The target, a DUF3140 domain-containing protein from Adhaeribacter: MLHLLKLSKTVVKTKDQIYAEFRDLVNMGSGELGKFLYSKESKLVDAEPQETDISPRKAGDRTIKILRKKRFELTKSNFEHMERVIAYLPKKIAERPEGDLAESIWRYSLMSWGHDPLKAPKIK

The starting design, a 63-residue minibinder: SREELEREYARLLARVLVVEDDEEFDAVRNRAKQIYYHLTGKYFSLAAYLAGEDPAEEEPAAQ

The site centers on a helical stretch of the target from Gln17 to Leu25, which offers both charged side chains and small nonpolar surfaces. The binder meets it with its second and third helices, and also reaches the target's Lys6 and Leu7 near one end of the chain and Pro121 and Ile123 near the other.

Every structure and every change in binding described here is computed, not measured. Each mutant is made from the working design, the best binder so far, and compared with it. Mutations are always in the binder.

## Mutant 1: p.Phe25Glu

Phe25, in helix 2, rests against the target's Ala20 and Arg23. Is a mutant carrying p.Phe25Glu at least as good as the working design?

Result: No, it is predicted to fall far short. It has no reliable modelled position on the target. Glutamate might seem a good partner for arginine, but it probably cannot replace a ring that covers nonpolar surface.

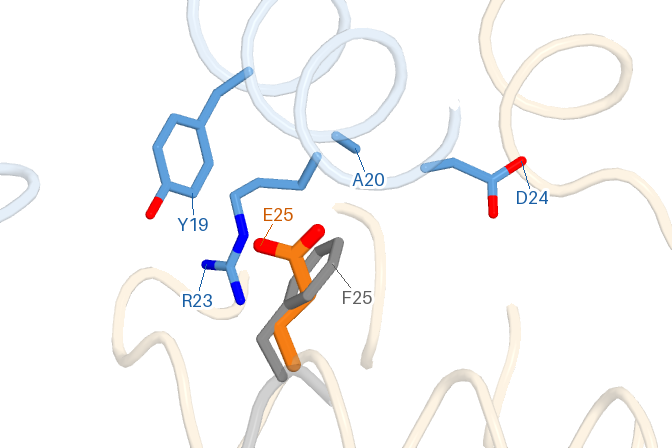
p.Phe25Glu, laid onto the earlier pose, near target Ala20 and Arg23, with the old side chain gray, the new one orange and target residues blue. Only one of the repeated predictions is pictured each time, with dashes for its possible hydrogen bonds; the description keeps to bonds found in a majority of the models.

## Mutant 2: p.Arg2Trp and p.Ala47Pro

Arg2, in helix 1, has no lasting target contact. Ala47, in helix 3, nestles against the target's Glu21, Asp24 and Leu25, and its backbone hydrogen-bonds to Asp24. What do p.Arg2Trp and p.Ala47Pro do to binding strength?

Result: Predicted binding strength drops sharply, and the placement becomes uncertain. Proline lacks a backbone NH and could disrupt that hydrogen bond, although the tryptophan may contribute too.

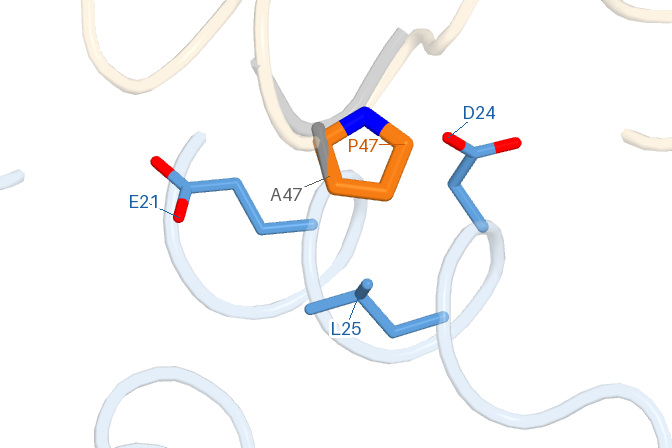
p.Ala47Pro, overlaid on the earlier pose, with target Glu21, Asp24 and Leu25.

## Mutant 3: p.Tyr49Phe and p.Ala51Asp

In helix 3, Tyr49 lies against the target's Lys6 and Leu7, while Ala51 grazes its Lys9, Lys13 and Glu21. Would the binder bind better or worse after p.Tyr49Phe and p.Ala51Asp?

Result: Much worse, by prediction. No dependable complex emerges. Phenylalanine keeps the ring, so the likelier problem is a new negative charge near the target's Glu21, but neither mutation is tested alone.

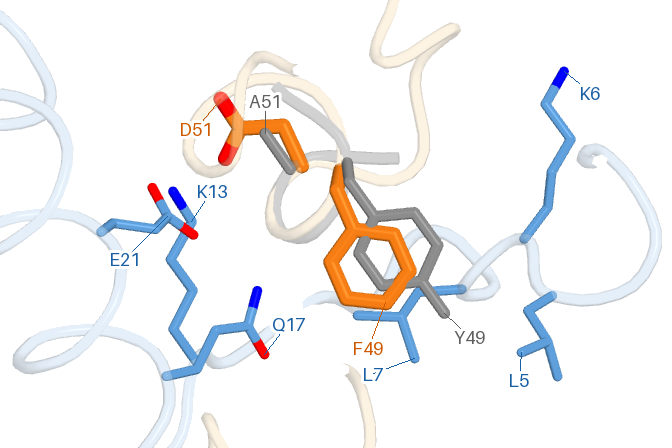
p.Tyr49Phe and p.Ala51Asp, overlaid on the earlier pose, with target Lys6, Leu7, Lys13 and Glu21.

## Mutant 4: p.Gln34Glu and p.Tyr36Arg

Both positions are in helix 2, where Gln34 touches the target's Ile123 and Tyr36 has no regular partner on the target. Do p.Gln34Glu and p.Tyr36Arg improve binding, or are they a liability?

Result: They are a major predicted liability, leaving the binder without a clear position. A charge may suit the neighboring isoleucine poorly, or losing the tyrosine ring may loosen the binder's fold.

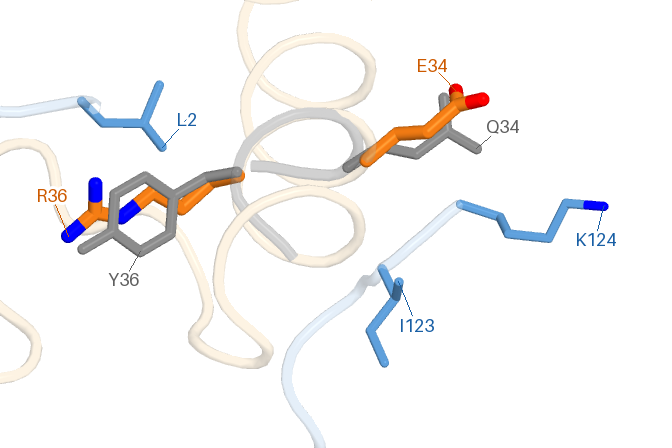
p.Gln34Glu and p.Tyr36Arg, overlaid on the earlier pose, with target Leu2, Ile123 and Lys124.

## Mutant 5: p.Tyr9Glu

Tyr9 sits in helix 1 and makes no persistent contact with the target. How does p.Tyr9Glu change affinity?

Result: It probably lowers it a great deal, as the modelled binding mode becomes unreliable. No lost contact explains this. The ring may support the binder's own packing, or a charge may be unwelcome near the target's N-terminal leucines.

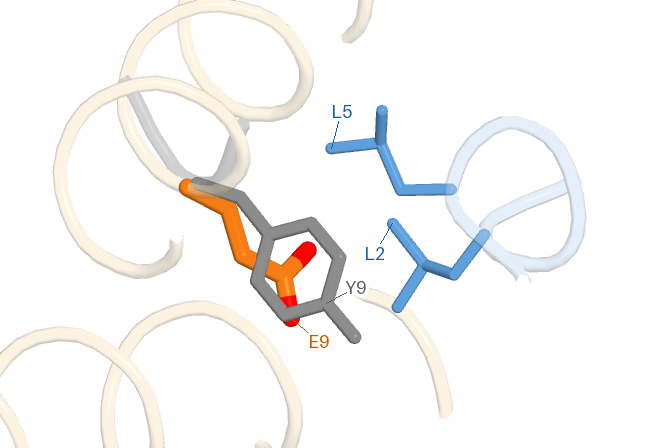
p.Tyr9Glu, overlaid on the earlier pose, with target Leu2 and Leu5.

## Mutant 6: p.Ala61Trp

Ala61 lies in the binder's C-terminal tail, with no firm target contact. Is the effect of p.Ala61Trp on affinity positive, negative or null?

Result: Strongly negative in the prediction, with no trustworthy docking. The contacts offer no explanation, though the large indole might crowd the target loop around Pro117.

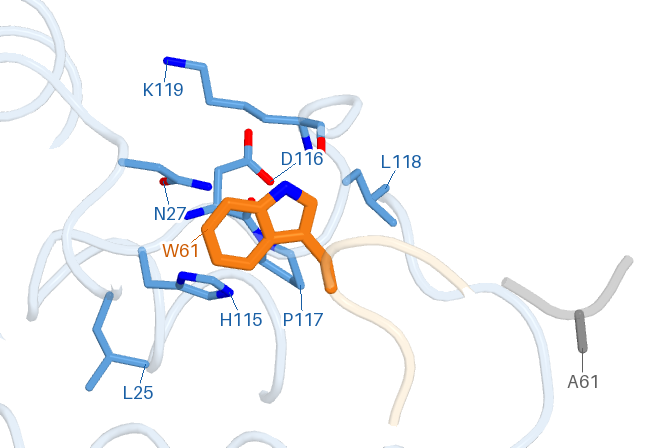
p.Ala61Trp, overlaid on the earlier pose, with target His115, Asp116, Pro117 and Lys119.

## Mutant 7: p.Arg29Glu

Arg29, in helix 2, hydrogen-bonds to the backbone of the target's Arg23. Does p.Arg29Glu match or beat the working design?

Result: No, its predicted binding is far weaker and its placement doubtful. Glutamate cannot donate a hydrogen bond to a backbone carbonyl, and its charge is likely to repel the target's Asp24.

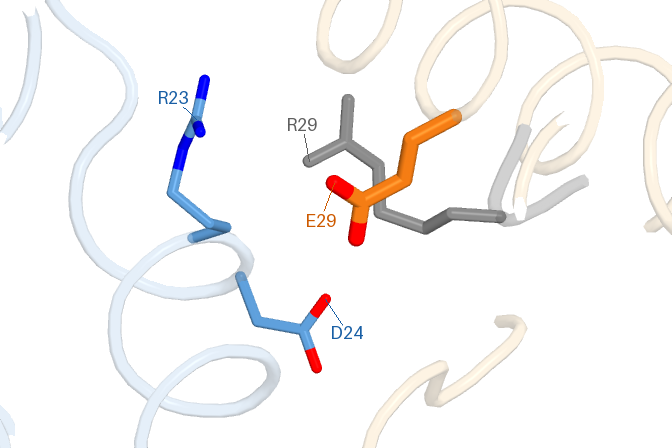
p.Arg29Glu with target Arg23 and Asp24.

## Mutant 8: p.Leu39Ile and p.Leu50Lys

Leu39, in helix 2, does not consistently reach the target. Leu50, in helix 3, covers the target's Ala20 and Glu21 and makes a backbone hydrogen bond to its Gln17. What is the impact of p.Leu39Ile and p.Leu50Lys on binding strength?

Result: Computed binding strength falls steeply, and no convincing arrangement remains. Lysine could pair with the target's Glu21 but probably covers Ala20 poorly. The isoleucine's share cannot be separated out.

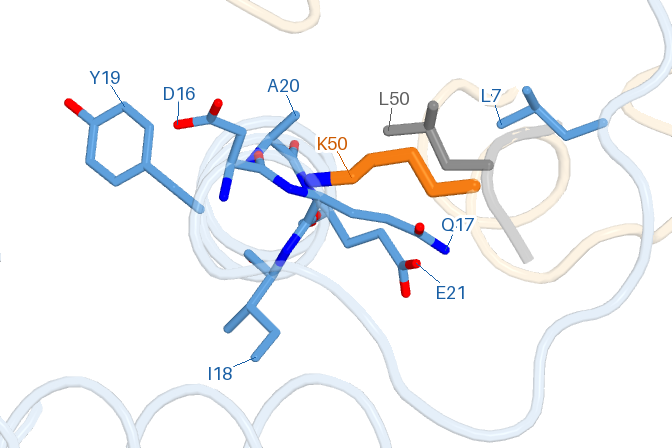
p.Leu50Lys, overlaid on the earlier pose, with target Gln17, Ala20 and Glu21.

## Mutant 9: p.Asp26Asn, p.Gln34Lys and p.Ser45Asn

In helix 2, Asp26 forms a salt bridge with the target's Arg23 and Gln34 touches its Ile123. Ser45, just before helix 3, brushes the target's Asp24. Is binding better or worse after p.Asp26Asn, p.Gln34Lys and p.Ser45Asn?

Result: Far worse, the prediction suggests, with the binder's position unresolved. Losing the salt bridge is one plausible cause, and putting a charge beside the target's Ile123 is another.

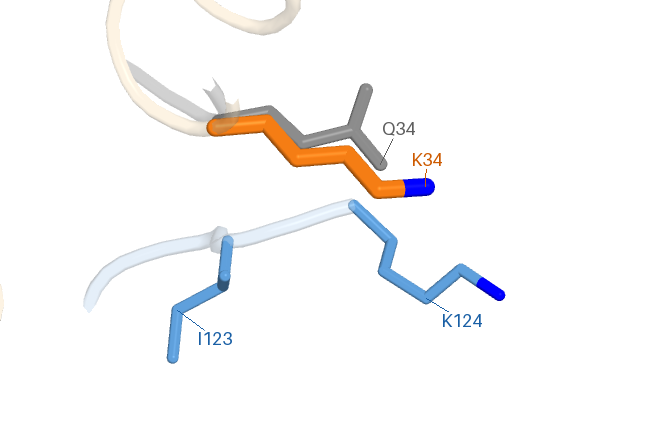
p.Gln34Lys, overlaid on the earlier pose, with target Ile123 and Lys124.

## Mutant 10: p.Arg2Glu and p.Tyr9Phe

Neither Arg2 nor Tyr9, both in helix 1, holds a contact with the target. Are p.Arg2Glu and p.Tyr9Phe a help or a liability?

Result: They improve predicted binding, and both enter the working design. The binder shifts on the target, yet neither new residue gains a stable contact, so the cause is unclear. Glutamate generally suits the start of a helix, and phenylalanine keeps the ring that p.Tyr9Glu removed.

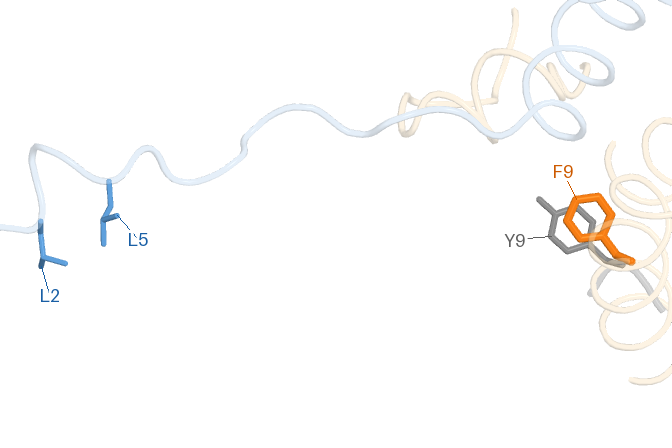
p.Tyr9Phe with target Leu2 and Leu5.

## Mutant 11: p.Asp22Thr

Asp22, early in helix 2, hydrogen-bonds to the target's Tyr19 and forms a salt bridge with its Arg23. What does p.Asp22Thr do to affinity?

Result: It is expected to lower it greatly. The mutant finds no well-defined position. Neutral threonine cannot form the salt bridge, which suggests that the carboxylate helps anchor this end of the helix.

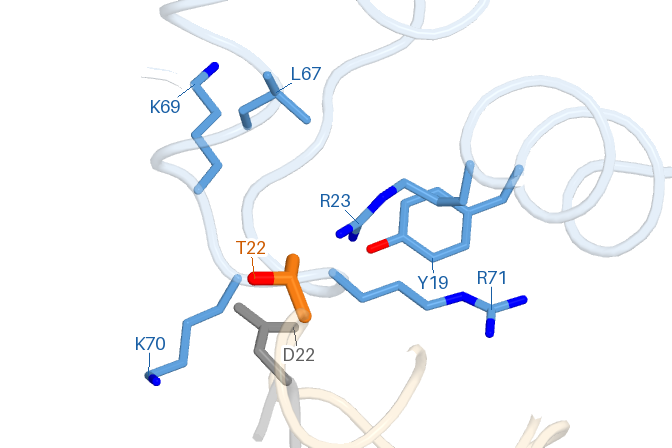
p.Asp22Thr with target Tyr19, Arg23 and Arg71.

## Mutant 12: p.Phe25Ala

The ring of Phe25 now spans the target's Tyr19, Ala20 and Arg23. Is the effect of p.Phe25Ala positive, negative or null?

Result: The computed effect is strongly negative, and the complex is uncertain. Alanine adds no charge, so this and p.Phe25Glu together suggest that the ring's nonpolar bulk is what matters.

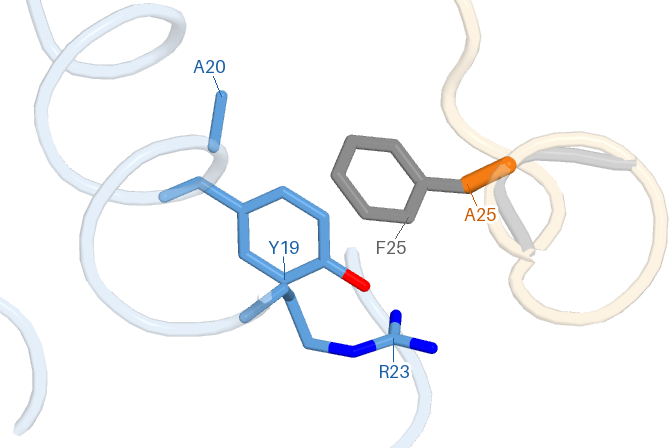
p.Phe25Ala, overlaid on the earlier pose, with target Tyr19, Ala20 and Arg23.

## Mutant 13: p.Arg29Gln and p.Ala47Asp

Arg29 hydrogen-bonds to the backbone of the target's Arg23, though their positive charges lie close together. Ala47 still fits against the target's Glu21, Asp24 and Leu25, with its backbone bond to Asp24. Do p.Arg29Gln and p.Ala47Asp clear the bar set by the working design?

Result: No, they are predicted to miss it widely, with no credible docking. Glutamine removes the like-charge pairing but may be too short for the hydrogen bond. Aspartate, meanwhile, puts a negative charge between acidic target residues. Either could be responsible.

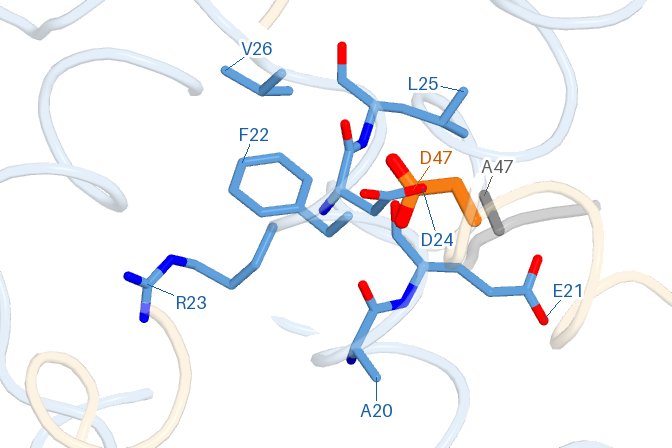
p.Ala47Asp, overlaid on the earlier pose, with target Glu21, Asp24 and Leu25.

## Mutant 14: p.Leu50Gln

Leu50 continues to lean on the target's Ala20 and Glu21. How does binding strength respond to p.Leu50Gln?

Result: Modelled binding strength decreases sharply, and the placement cannot be trusted. Glutamine is similar in size but polar. Together with the lysine mutant, this points to a need for a hydrophobic side chain here.

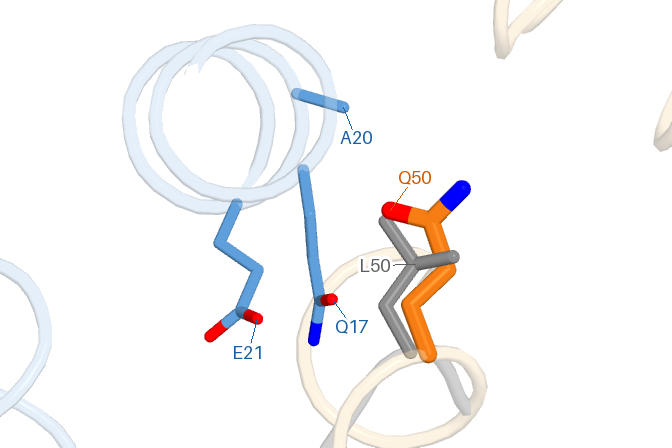
p.Leu50Gln, overlaid on the earlier pose, with target Gln17, Ala20 and Glu21.

## Mutant 15: p.Ala10Gln

Ala10, in helix 1, makes no sustained contact with the target. Would the binder do better or worse with p.Ala10Gln?

Result: Better, as predicted by the comparison, so Gln10 joins the working design. It only skims the target's His3 and Leu4, but the binder's Glu6 now meets target Leu2, and Phe9 meets target Leu2 and Leu4. The longer side chain may help the target's N-terminus settle against helix 1.

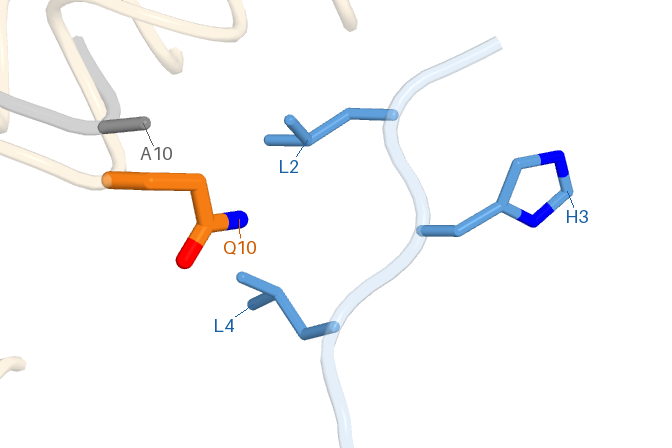
p.Ala10Gln with target Leu2, His3 and Leu4.

## Mutant 16: p.Ser45Asn, p.Tyr49Phe and p.Pro60Ala

Ser45 lightly touches the target's Asp24, Tyr49 now rests on its Leu4, and Pro60, in the tail, lies against its Pro121. Do p.Ser45Asn, p.Tyr49Phe and p.Pro60Ala help or hinder binding?

Result: They improve predicted binding, and all three are carried forward. Asn45 and Ala60 keep the old contacts, while Phe49 has no steady one. The binder moves: its Leu17 reaches the target's Asp16, and its Val19 and Glu20 make backbone hydrogen bonds to the target's Arg23. In exchange, Glu6 and Phe9 leave target Leu2, and Asp22 loses its bond to target Tyr19.

The gain may come from this repositioning, and no single mutation can be credited. Asn45 and Phe49 each appeared in an earlier mutant that fared badly, so their effects there may have been masked by the accompanying mutations.

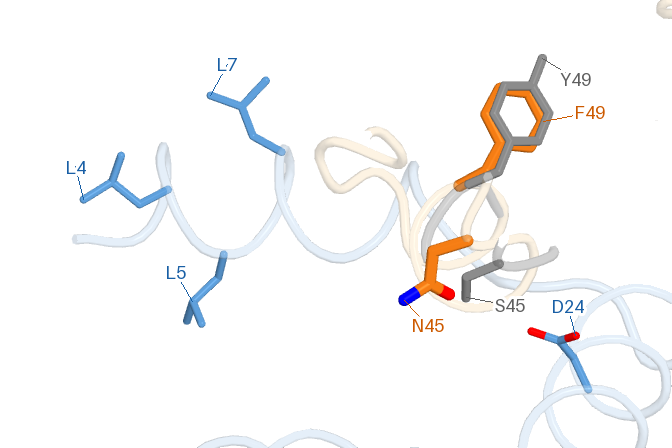
p.Tyr49Phe and p.Ser45Asn with target Leu4, Leu7 and Asp24.

## Mutant 17: p.Phe49Met and p.Ala60Pro

Phe49 has no consistent partner on the target, while Ala60 touches the target's Pro121. How do p.Phe49Met and p.Ala60Pro, which restores the original proline, change affinity?

Result: They are predicted to raise it, and both are kept. Met49 packs against the target's Leu7, as does the binder's Leu13, and Pro60 keeps the contact with target Pro121. Flexible methionine may reach the leucine more easily than a rigid ring, although proline could also help by stiffening the tail.

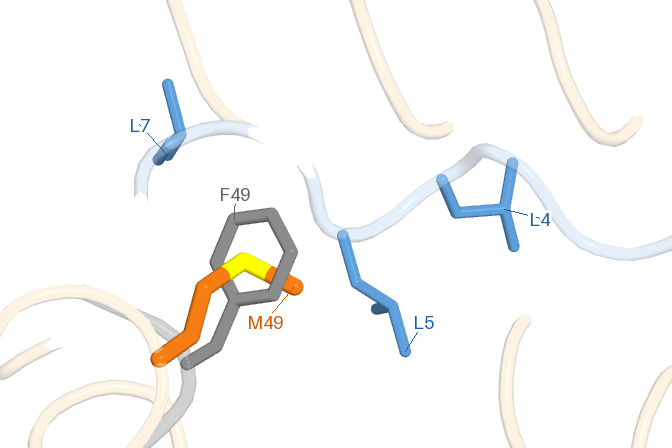
p.Phe49Met with target Leu4, Leu5 and Leu7.

## What the target wants

The best design overall is mutant 17: SEEELEREFQRLLARVLVVEDDEEFDAVRNRAKQIYYHLTGKYFNLAAMLAGEDPAEEEPAAQ

It carries p.Arg2Glu, p.Tyr9Phe, p.Ala10Gln, p.Ser45Asn and p.Tyr49Met relative to the start. Its predicted binding is far better, and its interface is modelled with confidence.

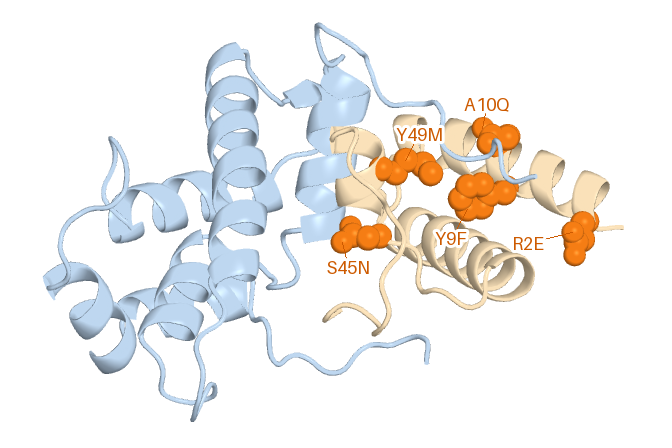
The whole final complex, with the target pale blue, the binder pale orange and side chains that differ from the start as orange spheres.

At the center, the predictions favor hydrophobic cover for the target's Ala20, supplied by a ring at binder position 25 and leucine at 50. Around this they favor complementary charges: the binder's Asp22 pairs with the target's Arg23, and in the final complex its Arg29 pairs with the target's Asp24. Small Ala47 appears to let the binder's backbone approach that same aspartate, while the backbone of binder residues 19 and 20 bonds to the target's Arg23.

At the edges, the predictions favor nonpolar partners for the target's leucines, with the binder's Phe9 on target Leu4 and its Leu13 and Met49 on target Leu7. Glutamine helps at binder position 10, and the tail's Pro60 rests on the target's Pro121.

The computed outcomes argue against shrinking binder position 25, making 25 or 50 polar, removing the acid at 22, placing glutamate at 9 or 29, and putting tryptophan at 61. Proline or aspartate at 47, aspartate at 51, a neutral residue at 26 and a charge at 34 also look risky, though each appears only alongside other mutations.